# Editing a minibinder against an organic hydroperoxide resistance regulator

The target is the organic hydroperoxide resistance transcriptional regulator from Burkholderiales.

Target sequence: MLEAELRRLAAFRVALRQFEFFSEQVSGKLGLTSQQYQALLVTLGDEGAVPFTLKVLAQKLNIKHNSAVGLVDRIEQLGLVVRRSCEDDRRSVRVELTARGKMVLNQLAIQHRRELHRVAPEFGRYFRHFARTVDETEWREPPRRGRKPAA

Starting binder: RRRRRDSDDDGDERDFIFSMLFFFLYFVDYVLDDDNPDGVDGDDIEAVIKVIKYIIKRFGGNDDLSYFLKRLLRRVPDLFANVRKLRRRLRRRR

A model of the two together, with the target as the first chain:
Amino acid sequence: MLEAELRRLAAFRVALRQFEFFSEQVSGKLGLTSQQYQALLVTLGDEGAVPFTLKVLAQKLNIKHNSAVGLVDRIEQLGLVVRRSCEDDRRSVRVELTARGKMVLNQLAIQHRRELHRVAPEFGRYFRHFARTVDETEWREPPRRGRKPAA
Amino acid sequence: RRRRRDSDDDGDERDFIFSMLFFFLYFVDYVLDDDNPDGVDGDDIEAVIKVIKYIIKRFGGNDDLSYFLKRLLRRVPDLFANVRKLRRRLRRRR
């Protein structure tokens, strides 16, 4: 990897870490970790068609199921979510936001949106740098068939 | 909570990739929701599209990332539409 590419990667990592640090600070003022905030956010985003189980939460956060159990234990102790049994499947447990959970999530979401507004021009410049590197190195037109990668 | 691993570098890279994908989803949702965030122009959004496509191509075989990659890929057409609108507005105002 060329020195210039390493510098761009390092600068992007620093900017991303700064946003994560912001999230930790504002969440921490409410007694939450940044990951607990992310859990509330994905729980709200999934209200609707499919029961939001612990398995789904773990998948969306890309964490192990046992980690999701502990994470939900902590936010439930804070009164931000509740576990409910699924009526059709007694082994399935779904997670729902409480009224307090929705209020805390909204408060944090407003703060995160303000920070995104503040840093968006800086990230635009980083993305422009990355796009030039991608054009020089690896980008190819997607294949005509089987656009779905072998996932 | 520390475990040992000669593959701790793999875990760190994996954590970085997921953090990046979470941030990209936040950023894409913010741009699409507002349609005109201050200081972000059409060239910036076009660059985001290229970076997303690169990430999908580079990591498309990774099953652990498939949820994020699908969501990013599904947003690309909307980003193209917004680039056209955003470029016309920003160029006139400049």

Every structure and every effect on binding described here is a computer prediction, not a measurement.

## Helices 1 and 3 and the loop after helix 1

Trial 1 puts isoleucine in place of the binder's Phe27, which rests in helix 1 against the target's Ala120 and Phe127. The variant ranks far lower than the starting design, which remains the reference. The prediction cannot place it reliably, so its contacts are unknown. A shorter, branched side chain may be unable to cover the surface that the flat ring covers.

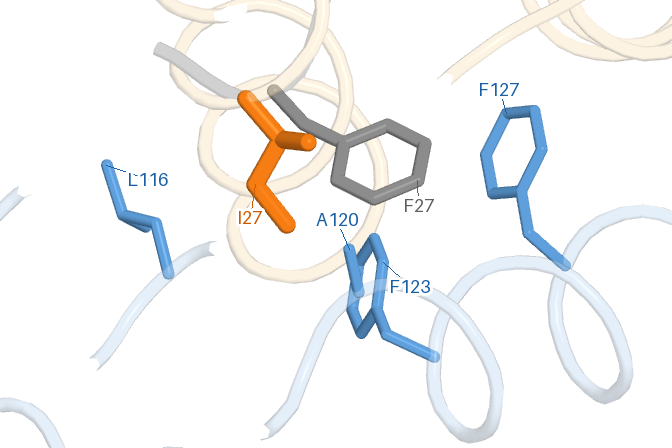
Isoleucine (orange) in place of Phe27 (gray), with the target's Leu116, Ala120, Phe123 and Phe127 (blue). Here and below, any dashes link polar atoms that lie close in one sampled model; a bond that most other predictions lack is treated as absent in the text.

Trial 2 combines alanine in place of Met20, which lies against the target's Phe12, with leucine in place of Tyr67, a helix 3 residue that meets the target's Lys60. The predicted effect is strongly negative. No dependable complex emerges, and although both edits remove bulk from a contact, their shares of the loss cannot be separated.

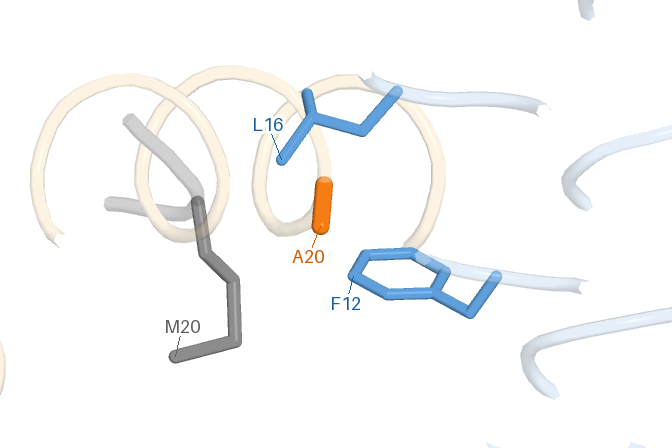
Alanine in place of Met20, overlaid on the reference pose beside the target's Phe12 and Leu16.

Trial 3 tries aspartate in place of Gly39, a loop residue that only grazes the target's Pro121. This variant is far inferior by the score, and its placement is uncertain. So faint a contact does not explain the loss. Glycine permits backbone angles that other residues resist, and the loop may need that freedom, or may not tolerate another negative charge.

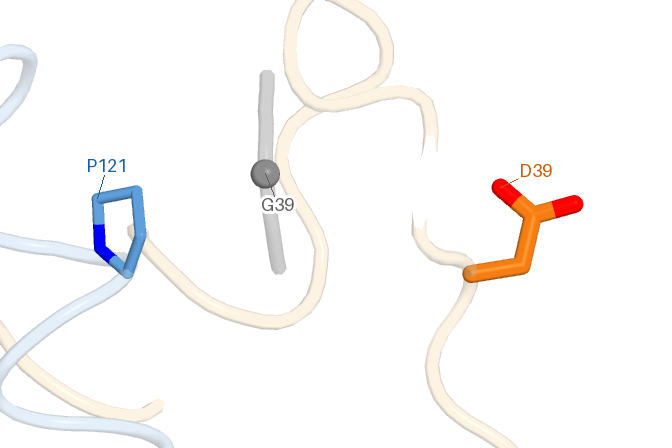
Aspartate in place of Gly39, overlaid on the reference pose near the target's Pro121.

## Helix 2 and the target's Phe130

Trial 4 introduces leucine in place of Val51, which touches the target's Phe130 from helix 2. The design is predicted to bind better and becomes the reference. Leu51 keeps that contact and also reaches the target's Phe127 and Ala131, while the binder's Phe23 now meets Phe127 too. The longer side chain probably fills this nonpolar patch more completely, and leucine generally suits a helix better than valine.

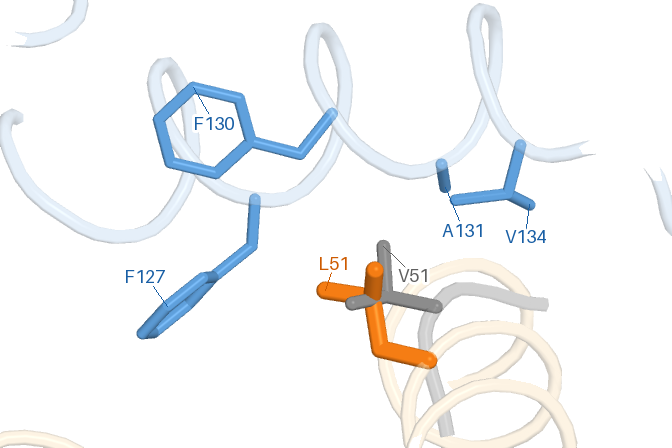
Leucine in place of Val51, with the target's Phe127, Phe130, Ala131 and Val134.

## The aromatic residues at 67 and 27

Trial 5 places arginine at the binder's position 67, where the reference's tyrosine lies against the target's Val42, Gly45 and Lys60. It ranks far lower, with no trustworthy arrangement of the two chains. A flexible, charged side chain is plausibly a poor substitute for a ring here, especially beside a positive lysine.

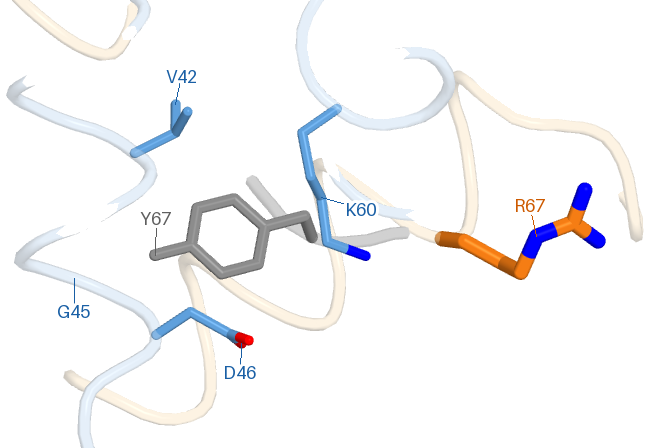
Arginine in place of Tyr67, overlaid on the reference pose with the target's Val42, Gly45, Asp46 and Lys60.

Trial 6 pairs methionine in place of Phe27 with alanine in place of Tyr67. The first ring contacts the target's Ala120 and Phe127, the second its Val42, Gly45 and Lys60. Predicted binding is much worse, and the binder's position is again unresolved. The result fits a need for rings at these sites, but either edit could account for it.

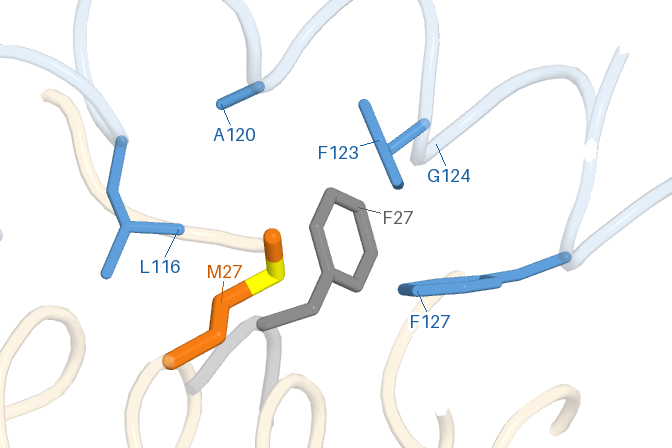
Methionine in place of Phe27, with the target's Leu116, Ala120, Phe123, Gly124 and Phe127.

Trial 7 tests asparagine alone in place of Tyr67, against the same target residues. The predicted effect is strongly negative, and no reliable structure is available to inspect. Asparagine is neutral, so charge repulsion cannot explain all the losses at this position. The common factor is more likely the missing tyrosine ring.

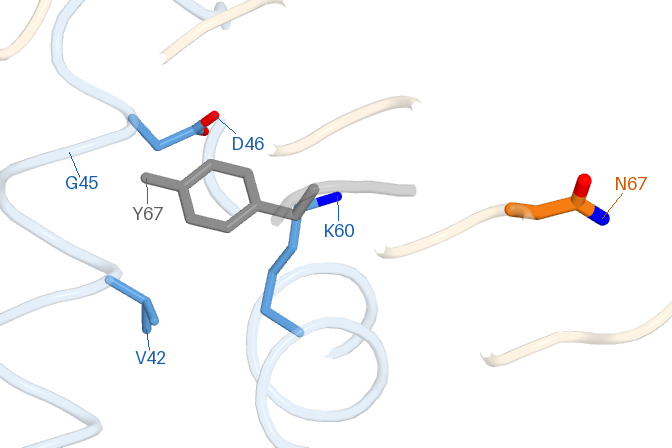
Asparagine in place of Tyr67, overlaid on the reference pose with the target's Val42, Gly45, Asp46 and Lys60.

## Polar contacts around helix 1

Trial 8 puts arginine in place of Ser19, which touches the target's Leu16 and hydrogen bonds to its Glu20. The variant is superior by the score and takes over as the reference, carrying Leu51 with it. Arg19 lies along both target residues and forms a salt bridge with Glu20. That pairing appears to outweigh the cost of bringing a positive charge close to the target's Arg17.

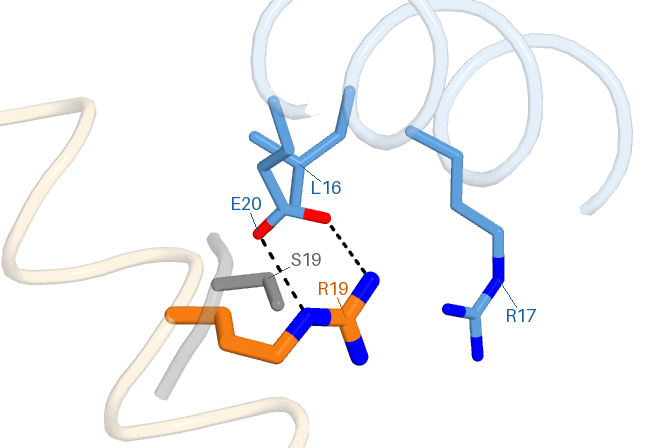
Arginine in place of Ser19, with the target's Leu16, Arg17 and Glu20.

Trial 9 has leucine in place of Asp15 and tyrosine in place of Asp64. These aspartates, in helices 1 and 3, only brush the target's Asn62 and Gln59, respectively. The pair ranks lower and is set aside. Tyr64 settles against Asn62, while Leu15 finds no lasting partner. The contacts do not account for the drop, but they show that adding one is no guarantee of a better prediction.

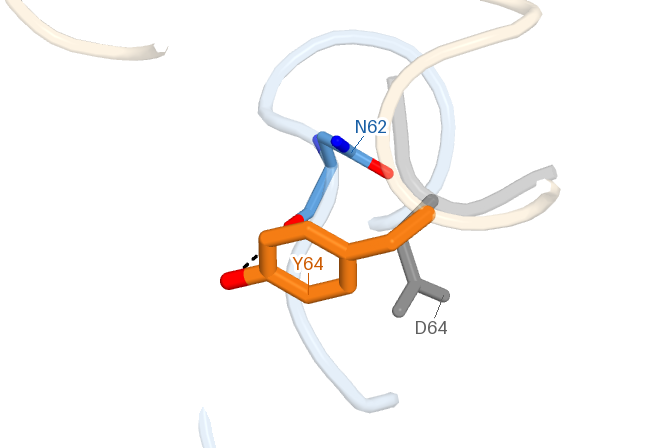
Tyrosine in place of Asp64 near the target's Asn62, with the reference binder overlaid on the new pose.

Trial 10 uses threonine in place of Asp33, a loop residue that forms a salt bridge with the target's Arg113. This design is predicted to bind worse. The neutral threonine makes only glancing contact with Arg113, so the lost charge pair is the likely cause.

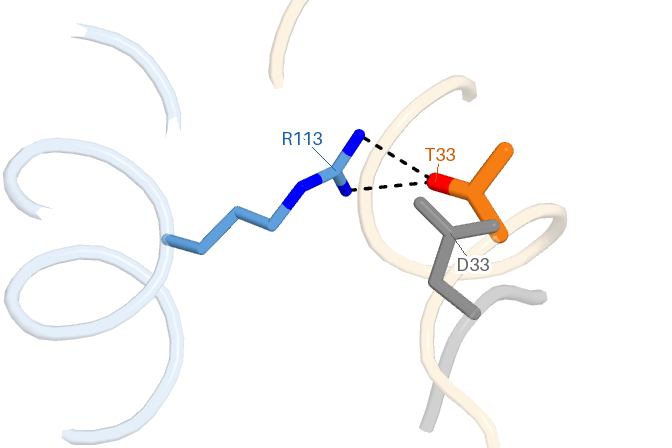
Threonine in place of Asp33, beside the target's Arg113.

## The middle of helix 1 and the contact with Lys60

Trial 11 brings glutamine in place of Tyr26 and tyrosine in place of Phe27. Tyr26 touches the target's Phe19, Tyr37, Leu41, His112 and Leu116, while Phe27 touches its Ala120 and Phe127. The predicted effect is positive, and both edits enter the reference.

Gln26 only skims the target's Phe19, Leu41 and Leu116, whereas Tyr27 keeps the old ring's partners and adds Phe123. Elsewhere, the binder's Val40, Asp44 and Val48 lose contact with the target's Ala120, Gly124 and Phe127, respectively. Unlike isoleucine or methionine, tyrosine preserves a ring at 27, and the helix may now sit more comfortably. Neither edit is tested alone, however, so the gain belongs to the pair.

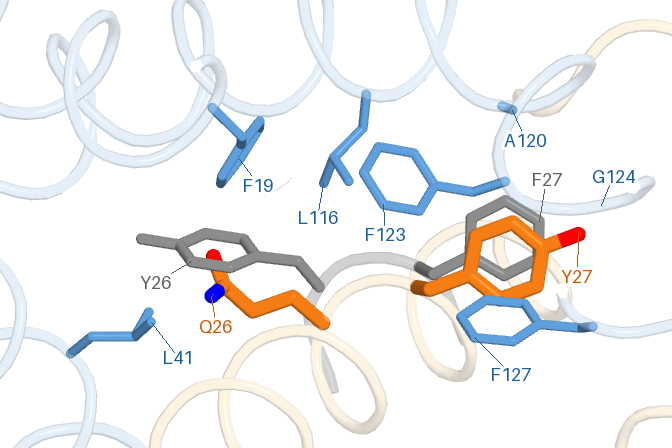
Glutamine in place of Tyr26 and tyrosine in place of Phe27, with the target's Phe19, Leu41, Leu116, Ala120, Phe123, Gly124 and Phe127.

Trial 12 revisits arginine in place of Tyr67, which in this reference contacts the target's Lys60. The variant is far inferior by the score. The binder shifts, and Arg67 holds no steady contact. The binder's Phe22 trades the target's Leu41 for Leu61, and its Asp41 loses a salt bridge to the target's Arg128. Such distant changes suggest that Tyr67 helps position the whole binder.

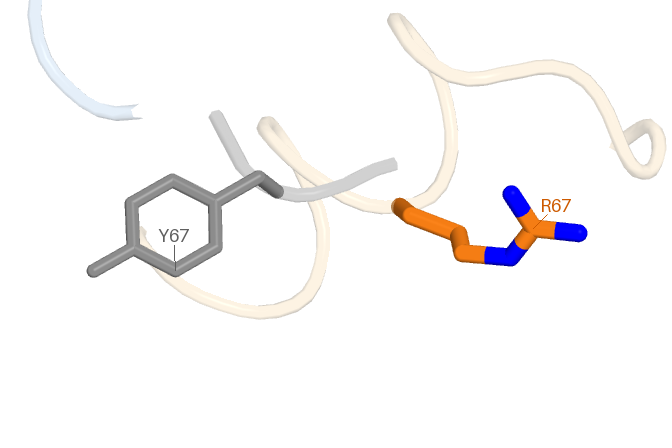
Arginine in place of Tyr67, with the reference binder overlaid on the new pose and no target residue near enough to draw.

## The rim of the interface

Trial 13 puts glutamate in place of Asp33, the binder's salt-bridge partner for the target's Arg113. The ranking is essentially unchanged, and the reference keeps aspartate. Glu33 forms the same bridge. Together with the threonine result, this suggests that the negative charge matters more than the exact length of the side chain.

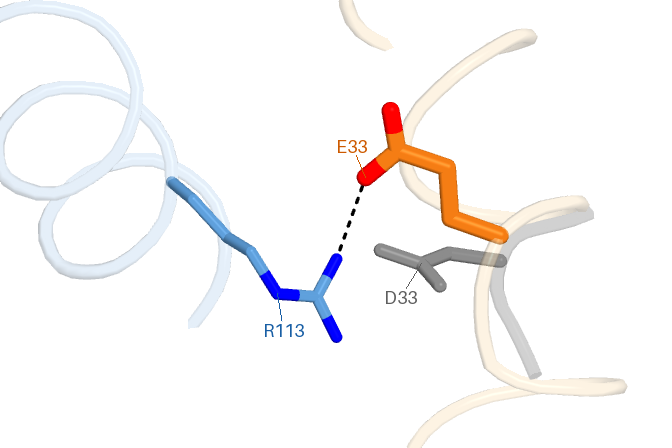
Glutamate in place of Asp33, beside the target's Arg113.

Trial 14 tries tyrosine in place of Phe18, which lies in helix 1 against the target's Lys60, Leu61 and Asn62. The predicted effect is neutral, so the edit is not kept. Tyr18 retains only the contact with Asn62, which hints that the ring's exact fit here is not critical.

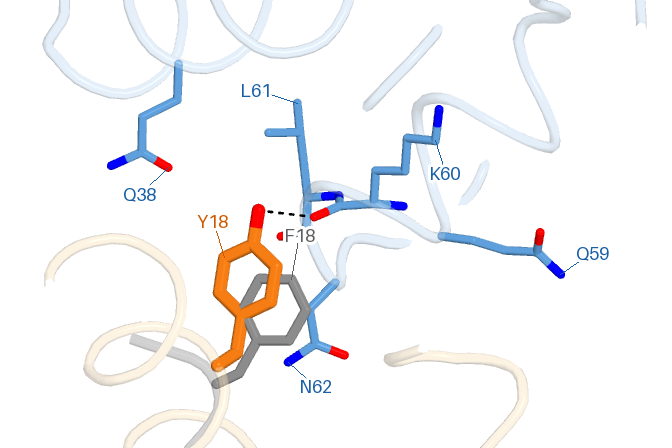
Tyrosine in place of Phe18, with the target's Gln38, Gln59, Lys60, Leu61 and Asn62.

Trial 15 introduces arginine in place of Lys57, a helix 2 residue with no consistent target contact. It ranks about level with the reference, which stands. Arg57 also finds no regular partner, as might be expected when like replaces like outside the contact surface.

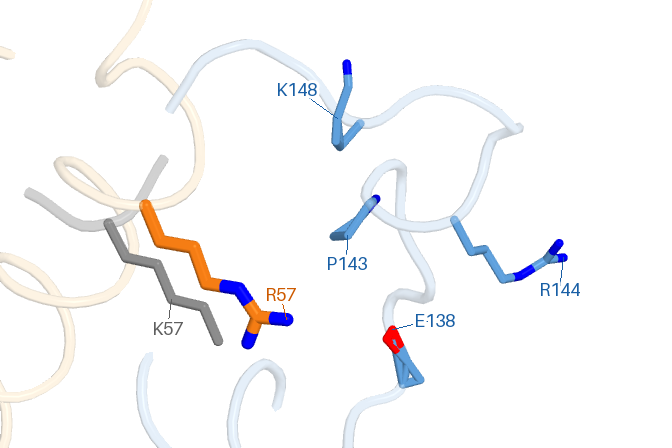
Arginine in place of Lys57, with the target's Glu138, Pro143, Arg144 and Lys148.

Trial 16 puts arginine in place of both Lys50 and Lys57. Lys50 touches the target's Ala131 and forms a salt bridge with its Asp135, while Lys57 is unengaged. Predicted binding is about the same, and neither edit is adopted. The binder shifts: Arg50 keeps the bridge but leaves Ala131, and Arg57 pairs with the target's Glu138. The new bridge may be too exposed to add much, or its benefit may be offset by the other changes.

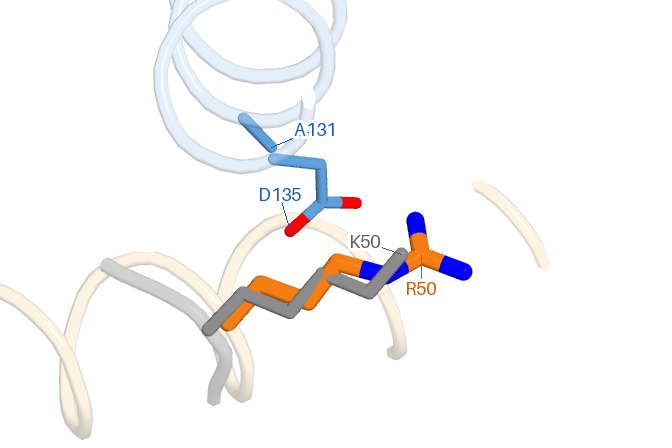
Arginine in place of Lys50, with the target's Ala131 and Asp135.

## The acidic residues facing Arg128

Trial 17 tests glutamate in place of Asp41, a loop residue paired with the target's Arg128. The variant is comparable by the score, and the reference is unchanged. Glu41 makes no persistent target contact, so this bridge seems dispensable, perhaps because the binder's Asp44 also pairs with Arg128.

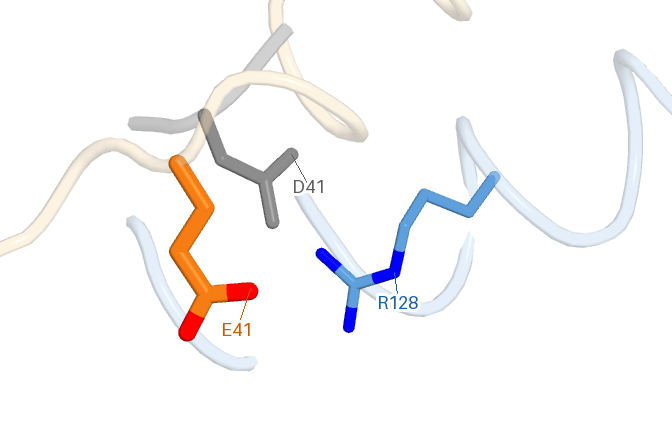
Glutamate in place of Asp41, near the target's Arg128.

Trial 18 combines glycine in place of Asp44, which bridges from helix 2 to the target's Arg128, with leucine in place of Phe68, which lightly touches the target's Lys60 from helix 3. The design ranks lower and is not carried forward. Gly44 scarcely reaches Arg128, and Leu68 has no stable target contact. The lost bridge, glycine's tendency to loosen a helix and the missing ring could each contribute.

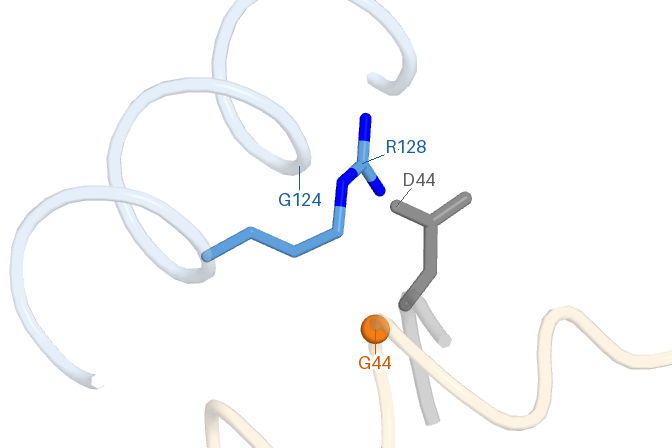
Glycine in place of Asp44, with the target's Gly124 and Arg128.

## The complete interface

The best design is the one from trial 11, carrying Arg19, Gln26, Tyr27 and Leu51. It ranks far higher than the starting design, and its interface is predicted with confidence.

Final binder: RRRRRDSDDDGDERDFIFRMLFFFLQYVDYVLDDDNPDGVDGDDIEAVIKLIKYIIKRFGGNDDLSYFLKRLLRRVPDLFANVRKLRRRLRRRR

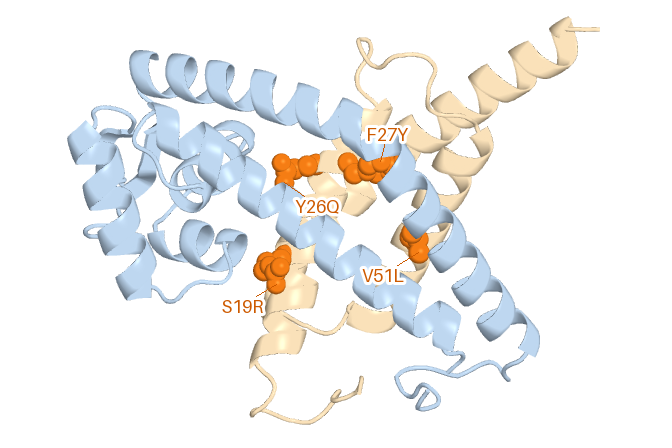
The final complex, with the target pale blue, the binder pale orange and the side chains that differ from the start as orange spheres.

The predictions favor a large nonpolar contact centered on the target's Phe127. They prefer an aromatic ring at binder position 27, facing the target's Ala120, Phe123 and Phe127, and leucine over valine at 51, facing its Phe127, Phe130 and Ala131. The binder's Phe16, Phe22, Phe23, Phe24 and Tyr30 extend this surface, though none is varied here. Position 26 can do without its ring, at least alongside Tyr27. Beside the target's Lys60, tyrosine at 67 outranks every variant that replaces it.

Around that core, the predictions favor complementary charges: arginine at binder position 19 for the target's Glu20, and either acidic residue at 33 for its Arg113. Asp44, facing the target's Arg128, may also be worth keeping. Conservative swaps at 18, 41, 50 and 57 make little difference. The edits to avoid, by these predictions, are removing the ring at 27 or 67, neutralizing position 33, and putting aspartate in place of the loop's Gly39.